User: What chemical problem does this site on the D3 protein pose for a binder?

Reply: The site mixes nonpolar helical surfaces with charged side chains and exposed loop backbone. A binder has to cover the greasy parts while leaving the polar groups with partners or access to water.

User: Here is the target sequence: MAFEWTDEAFAMIADKYDEALEAMVAAHRENNPSDESTDDELKGKYTTEALAEAVEGTDATVAGARMKLAKAGRYFKKPEGAKKTAKTASTSKGGGRTSKAEAQAALISVLTGKLGIDEASLEMDQFEKLTGKFAQHLADVLNTVNVA

And here is the starting minibinder, 81 residues long: SNYELMVAEASFYALSIAIDALEKLAPLKSPNNIRAGYSLRSMLNELKEKYKYSSEETRRAVEEMRSELIRKVDRVIALMQ

Co-folded model of the target and the binder:
């Protein structure tokens, strides 16, 4: 039985997440008075911990909550320098009709061009995680859409 | 795996953006857009199948995100009809 995202559940979890972030930023500033990071940068530093606290005691998943917060423009991303994954996109060159990167670019292009979505509203790091097959399939579907 | 869950989350995020785009176009009442809606619905169910042998954590998250977006795409398809 899947957790149901009502408006009330979202508001509660989002408020808990914001409160946790503010507490963690305040503690950070107390312990690091010379740190020149902005509040938003510090919120990105603590985002994973705050999200785990926000869903604690509920049946919601961290992944589901992150998706909902990101869609509402309320999710604070980790700073780029905090990602220590050695997984550069290991592009397999050639092999398929459409490379992973080419398929992801096609999807982003139909969303921001044909469908008119503001690129600044998109979480680009999410698109980088998409398989080429999925990205191409979604791009193909969206290319059939009638906009006028 | 943690990577597998991250890929699943990204896939549902992209589908959520696509469903939002269709919703804005619902007044057109376009048969192409109704068909696209059903294609997105099919992709949501394909993701559940793709992760059916994954960890319980991944299956829980996938079903939560699928269930949420199925409800939304069904409302959007209805708006287009």
């Amino acid at each position: 039985m899947a957790f149901e995202w009502t408006d009330e559940a979202f508001a509660m979890i989002a408020d808990k997440y914001d409160e946790a972030l503010e507490a963690m930023v305040a503690a950070h500033r107390e312990n690091n008075p010379s740190d020149e990071s902005t509040d938003d940068e510090l919120k990105g530093k603590y985002t994973t911990e705050a999200l785990a606290e926000a869903v604690e005691g509920t049946d919601a998943t961290v992944a589901g909550a992150r998706m909902k917060l990101a869609k509402a423009g309320r999710y604070f991303k980790k700073p780029e320098g905090a990602k220590k994954t050695a997984k550069t996109a290991s592009t397999s060159k050639g092999g398929g009709r459409t490379s992973k990167a080419e398929a992801q670019a096609a999807l982003i292009s139909v969303l921001t061009g044909k469908l008119g979505i503001d690129e600044a509203s998109l979480e680009m790091d999410q698109f980088e995680k998409l398989t080429g097959k999925f990205a191409q399939h979604l791009a193909d579907v969206l290319n059939t859409v009638n906009v006028a | 795996s943690n990577y597998e869950l991250m890929v699943a989350e990204a896939s549902f995020y992209a589908l959520s953006i696509a469903i939002d785009a269709l919703e804005k176009l619902a007044p057109l009442k376009s048969p192409n857009n109704i068909r696209a809606g059903y294609s997105l619905r099919s992709m949501l169910n394909e993701l559940k199948e793709k992760y059916k042998y994954s960890s319980e954590e991944t299956r829980r998250a996938v079903e939560e995100m699928r269930s949420e977006l199925i409800r939304k795409v069904d409302r959007v398809i209805a708006l287009m009809q």

How do they meet?

Reply: All structures and outcomes here are computed, and none is backed by experiment. The binder's first helix runs across the site, from target Arg66 and Lys71 to Leu130 and Val147. Its second helix covers target Phe134, Leu138 and Val141, and its third meets the target from Thr61 to Lys68. Each design is built from the current lead and compared with it.

User: What does M6Y do?

Reply: The modelled interface is essentially unchanged. Met6, in the binder's first helix, rests against target Lys129. Tyrosine keeps that contact and also reaches target Arg66, but the extra reach brings no evident benefit, so the start remains the current lead.

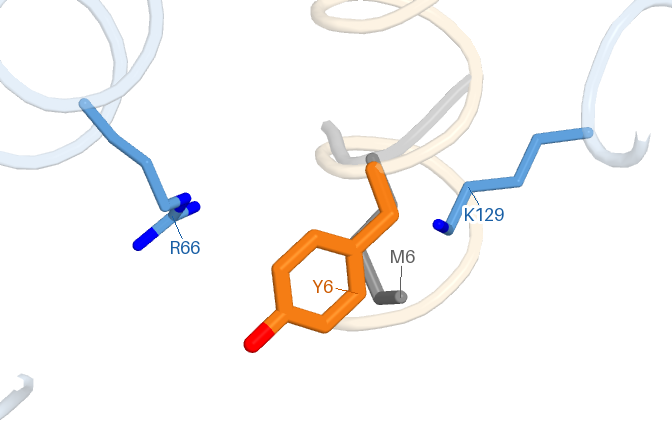
M6Y beside target Arg66 and Lys129, with the old side chain gray, the new one orange and target residues blue. Throughout, dashed lines are the polar contacts of just the one model drawn; some don't hold up in repeat predictions, and the text doesn't count them.

User: And N32D?

Reply: This mutation is predicted to improve binding, and the design becomes the current lead. Asn32, in the binder's second helix, only grazes target Thr144, while aspartate grazes both Thr144 and Asn146. It adds a negative charge at nearly the same size, but such faint contacts do not explain the gain.

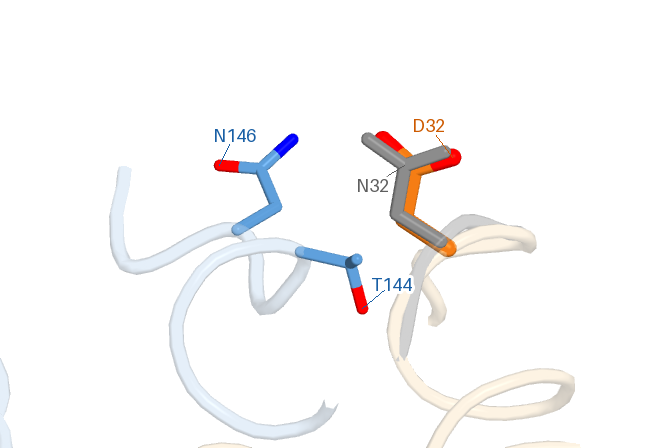
N32D with target Thr144 and Asn146.

User: What about D32E?

Reply: The predicted effect is neutral. Glutamate keeps the charge and the same light contact with target Thr144 and Asn146, suggesting that the acid's exact length matters little. The binder keeps Asp32.

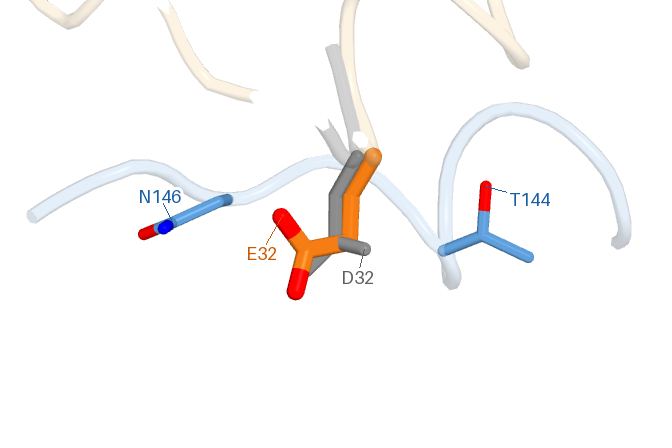
D32E near target Thr144 and Asn146.

User: How does A61F fare?

Reply: The modelled interface improves, and Phe61 joins Asp32 in the current lead. In the binder's third helix, alanine touches only target Thr61, whereas the ring extends over Ala63 and Gly64 too, taking over those contacts from binder Met65. Elsewhere, binder Ala10 gains target Leu130 and binder Ile17 loses target Lys71. The benefit could come from the ring's coverage or from these wider adjustments.

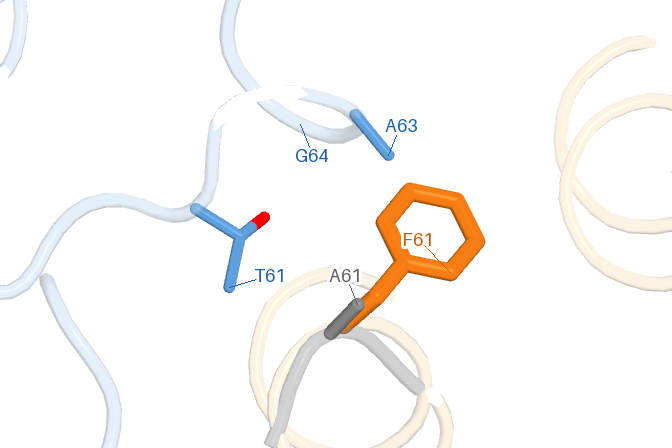
A61F with target Thr61, Ala63 and Gly64.

User: What happens with M6E?

Reply: Predicted binding stays level, so the binder retains Met6. Glutamate might be expected to pair with target Lys129, but it only brushes the residue that methionine lies against, and no salt bridge forms. Binder Ala14 also loses target Leu130.

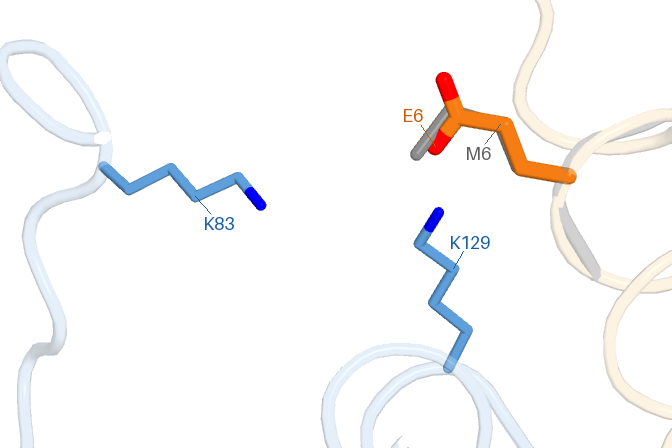
M6E with target Lys83 and Lys129.

User: And Y13V together with F61H?

Reply: The pair makes no appreciable predicted difference and is not kept. Tyr13, in the binder's first helix, contacts target Lys71, Glu123, Gln126 and Phe127 and hydrogen-bonds to the Glu123 backbone. Valine retains only the packing against Glu123 and Gln126, and binder His61 has no stable partner. The binder shifts, losing contacts that include its Glu9 salt bridge to target Arg66, while its Ala14 and Ile17 reach target Phe127, which may compensate.

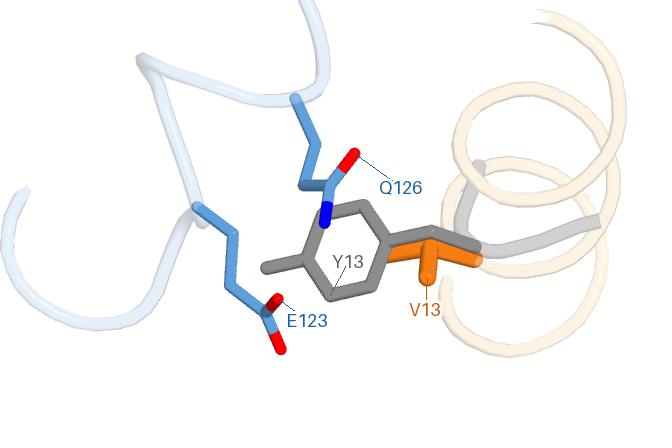
Y13V with target Glu123 and Gln126, the old binder laid onto the new pose.

User: What does L40Y change?

Reply: The modelled interface is about as good as before, and Leu40 stays in the binder's second helix. Leucine sits against target Val141, and tyrosine adds Leu138. Binder Lys72 is no longer near the like-charged target Lys71, but binder Ala18 loses target Leu142, so gains and losses may cancel.

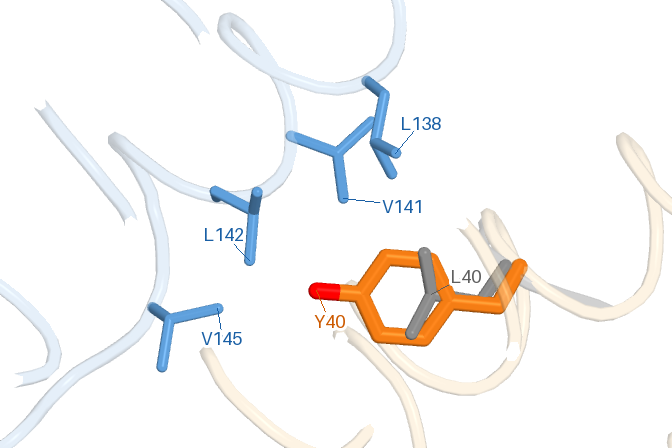
L40Y among target Leu138, Val141, Leu142 and Val145.

User: How about E46D?

Reply: It is predicted to leave binding much as it is. Glu46, in the binder's second helix, just skims target His137, and the shorter aspartate has no lasting contact. That touch probably contributes little, and the current lead stands.

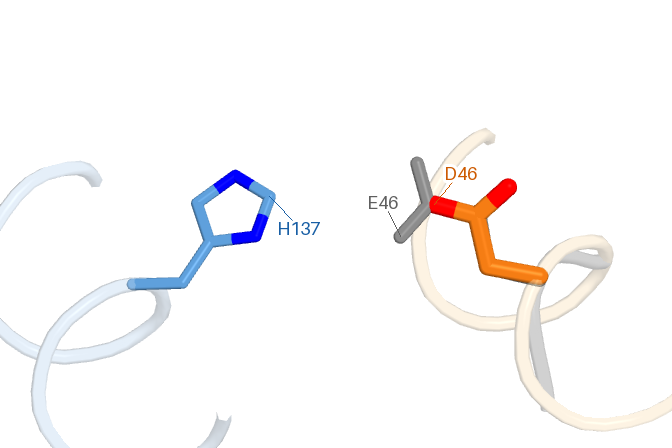
E46D near target His137.

User: What is the result for Y13L?

Reply: The predicted effect is negligible, so the binder keeps Tyr13. Leucine gives up target Phe127 and the backbone hydrogen bond, but holds Lys71, Glu123 and Gln126 and adds Met67. Binder Ile17 trades target Leu111 for Phe127, and binder Ala14 loses target Leu130. Repacking seems to make up for the missing ring and hydroxyl.

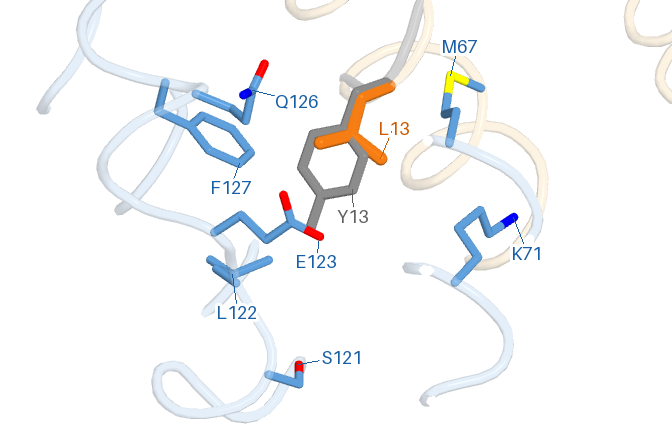
Y13L with target residues including Met67, Lys71, Glu123, Gln126 and Phe127.

User: And L40M?

Reply: The modelled interface holds steady, and the mutation is not carried forward. Methionine, flexible and nonpolar, covers target Val141 as leucine does. Binder Ala18 picks up target Leu138 without a clear benefit.

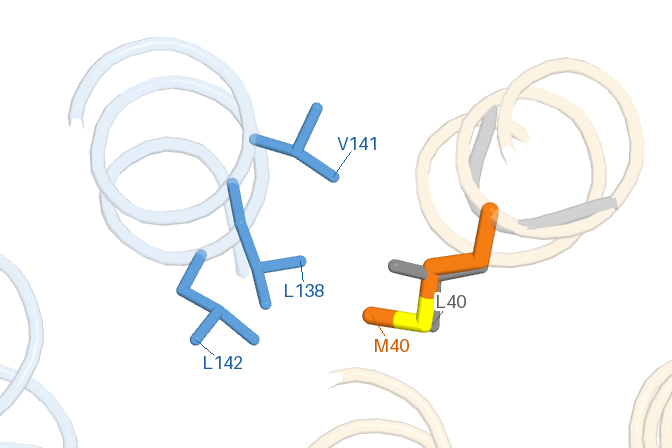
L40M with target Leu138, Val141 and Leu142.

User: What comes of A10G?

Reply: Binding is predicted to be about the same. Ala10, in the binder's first helix, nestles against target Gln126, Lys129 and Leu130. Glycine loses that packing, and binder Ala14 loses target Leu130, but a backbone hydrogen bond to target Gln126 appears and may offset this. Alanine stays.

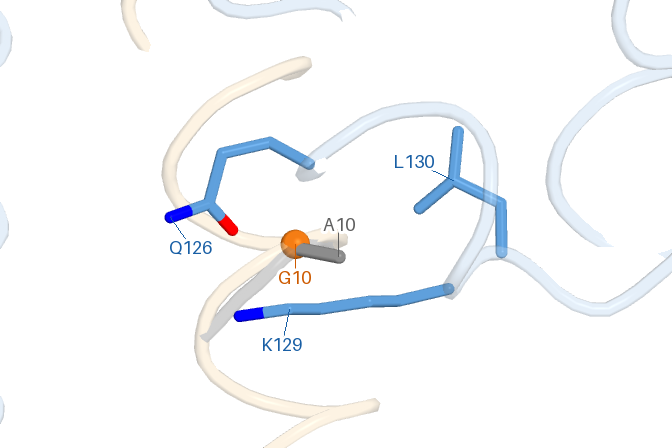
A10G with target Gln126, Lys129 and Leu130.

User: What about I17T with E64M?

Reply: The predicted effect is positive, and both mutations enter the current lead. Ile17, in the binder's first helix, contacts target Leu111 and Leu122. Threonine keeps Leu111 and hydrogen-bonds to target Lys71, as binder Ser16 loses its own bond to that lysine. Having both a methyl and a hydroxyl may suit this mixed spot.

In the binder's third helix, Glu64 lies against target Phe3, Trp5 and Thr61 and hydrogen-bonds to the latter two, which methionine merely grazes. Binder Arg60 and Phe61 also lose their packing with target Thr61. Removing a partly buried charge might repay those losses, but neither mutation can be credited separately.

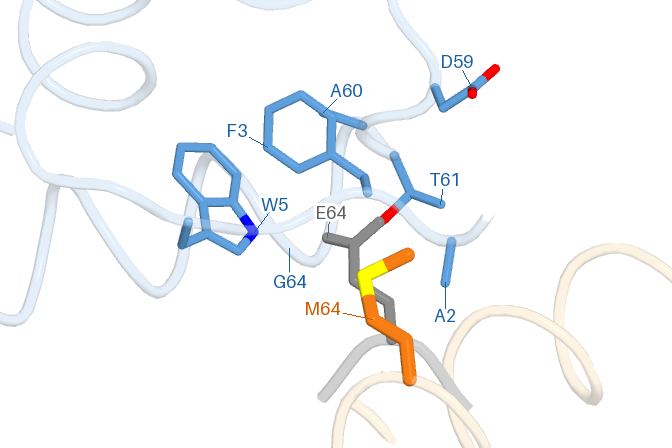
E64M with target residues including Phe3, Trp5, Asp59 and Thr61.

User: And A10F with Y13L?

Reply: The modelled interface deteriorates sharply, and the current lead stands. Binder Phe10 touches target Gln126 and Lys129, but neither it nor binder Ala14 holds target Leu130. Binder Leu13 only brushes target Met67 and Gln126, without tyrosine's hydrogen bond. The bulky ring plausibly props the helix away from the target, although its effect is not isolated.

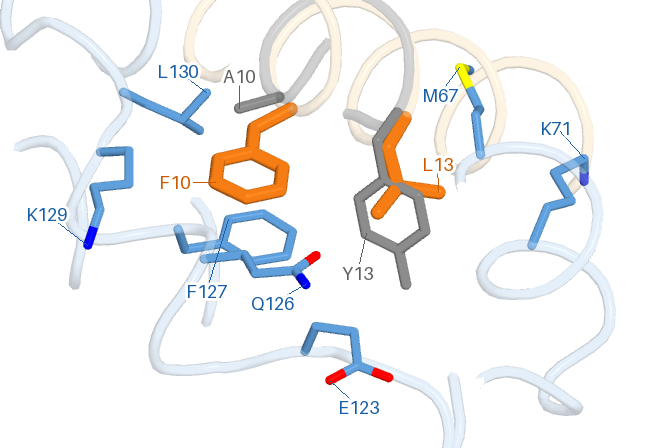
A10F and Y13L with target residues including Met67, Gln126, Lys129 and Leu130.

User: How does F61Y fare?

Reply: There is no real change in predicted binding, and the binder retains Phe61. Phenylalanine lies over target Ala63 and Gly64. With the added hydroxyl, the binder settles into a different pose and the ring finds no consistent contact, apparently at little cost.

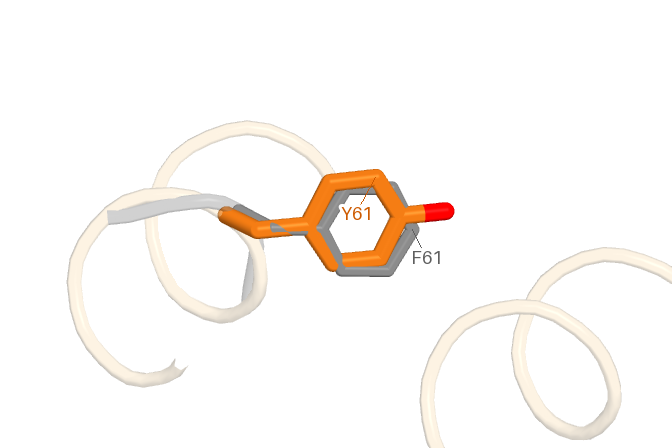
F61Y with the old binder laid onto the new pose and no target residue close enough to draw.

User: And F61A?

Reply: The predicted effect is neutral, leaving the current lead in place. The pose shifts, alanine makes no stable contact, and binder Ala10 loses target Leu130. Since this reverses an earlier favorable mutation, the ring's value seems to depend on its surroundings, which now include binder Thr17 and Met64.

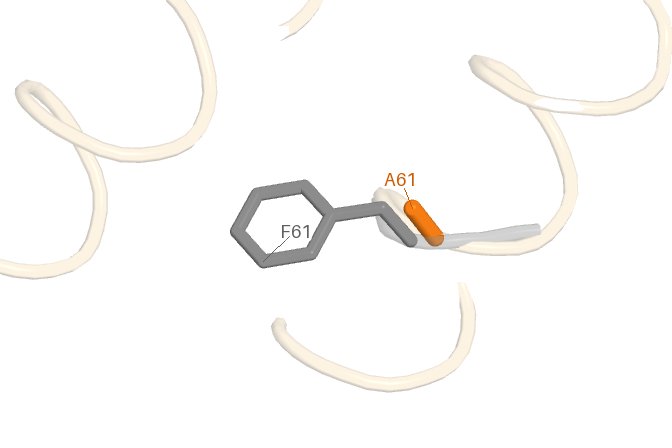
F61A with the old binder laid onto the new pose and no target residue near enough to show.

User: What does L40I do?

Reply: The modelled interface neither improves nor deteriorates, so leucine stays. Isoleucine, branched closer to the backbone, exchanges firm contact with target Val141 for light touches on Leu138, Val141 and Leu142. Binder Leu15 and Ala18 both gain target Leu138, perhaps filling in.

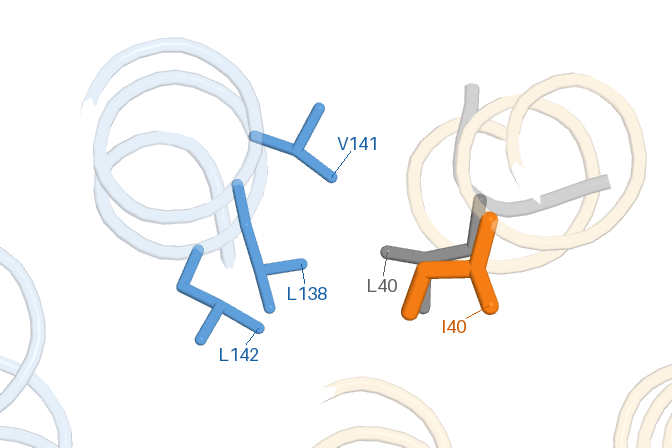
L40I with target Leu138, Val141 and Leu142.

User: What about A10L with Y13L?

Reply: This design is predicted to impair binding severely and is set aside. Binder Leu10 keeps target Gln126 and Lys129 but loses Leu130, and binder Leu13 has no lasting contact at all. Binder Ala14 moves from target Leu130 to Phe134. Y13L alone is tolerated in an earlier background, so bulk at binder position 10 is the likely problem, though the combination or the changed background could matter.

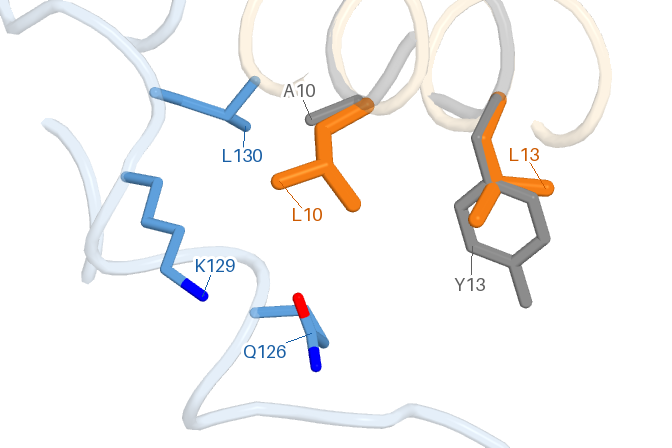
A10L and Y13L with target Gln126, Lys129 and Leu130, the old binder laid onto the new pose.

User: And K48R?

Reply: Predicted binding is essentially unaffected, and lysine stays. This position in the binder's second helix keeps its positive charge, and neither side chain engages the target consistently.

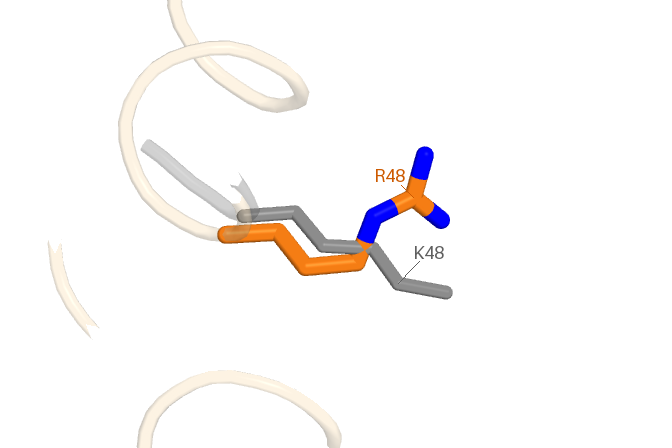
K48R, with no target residue close enough to draw.

User: What happens with S30T?

Reply: The modelled interface is comparable, so serine stays. In the loop between the binder's first two helices, either small hydroxyl-bearing residue rests against target Asn146. Binder Ala18 gains target Leu138, again with no evident advantage.

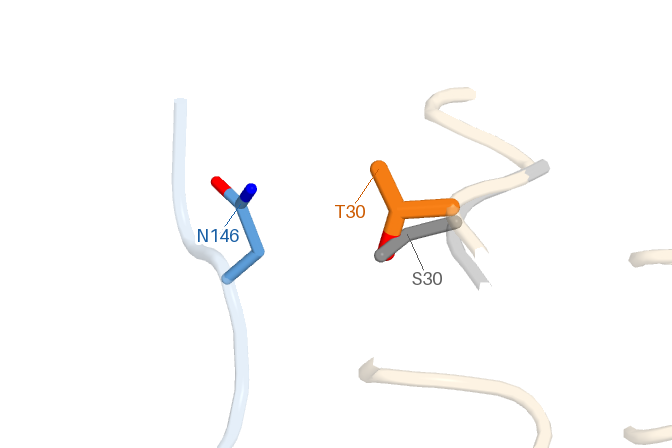
S30T beside target Asn146.

User: Which design is best overall?

Reply: The one carrying I17T, N32D, A61F and E64M. Its interface is confidently modelled and is predicted to be far better than that of the start.

Its sequence is: SNYELMVAEASFYALSTAIDALEKLAPLKSPDNIRAGYSLRSMLNELKEKYKYSSEETRRFVEMMRSELIRKVDRVIALMQ

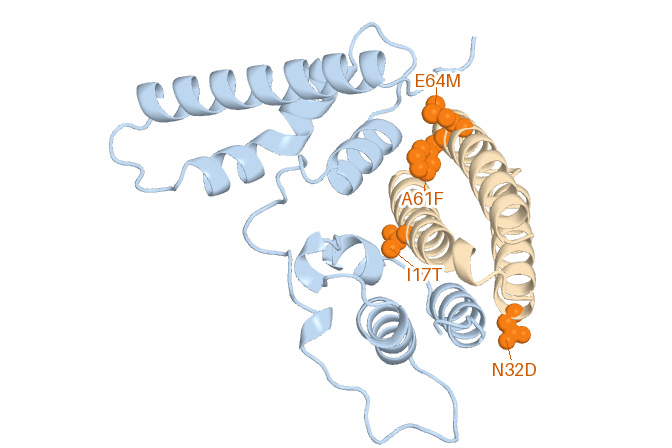
The whole final complex, with the target pale blue, the binder pale orange and side chains that differ from the start as orange spheres.

User: What does this target want from a binder?

Reply: The predictions favor a nonpolar face bordered by polar partners. Binder Leu15, Leu40, Met43 and Leu47 cover the target helix from Phe134 to Val141, while binder Leu22, Leu25 and Leu28 cover target Val145 and Val147. Binder Glu9, Asp20 and Glu68 pair with target Arg66, Lys71 and Lys68, respectively. Of these binder positions only 40 is varied, and it accepts several large, mostly nonpolar side chains.

They also favor an acid at binder position 32, and Thr17 together with Met64. Phenylalanine at 61 helps in one background but is dispensable in another. Binder Tyr13 offers broad packing and a hydrogen bond, though smaller nonpolar residues can serve when neighbors repack. The mutations at 6, 30, 46 and 48 matter little.

Above all, the predictions favor keeping binder position 10 small, as alanine or glycine, where the first helix passes close to target Gln126, Lys129 and Leu130. The combination to avoid is a bulky side chain there together with leucine in place of binder Tyr13.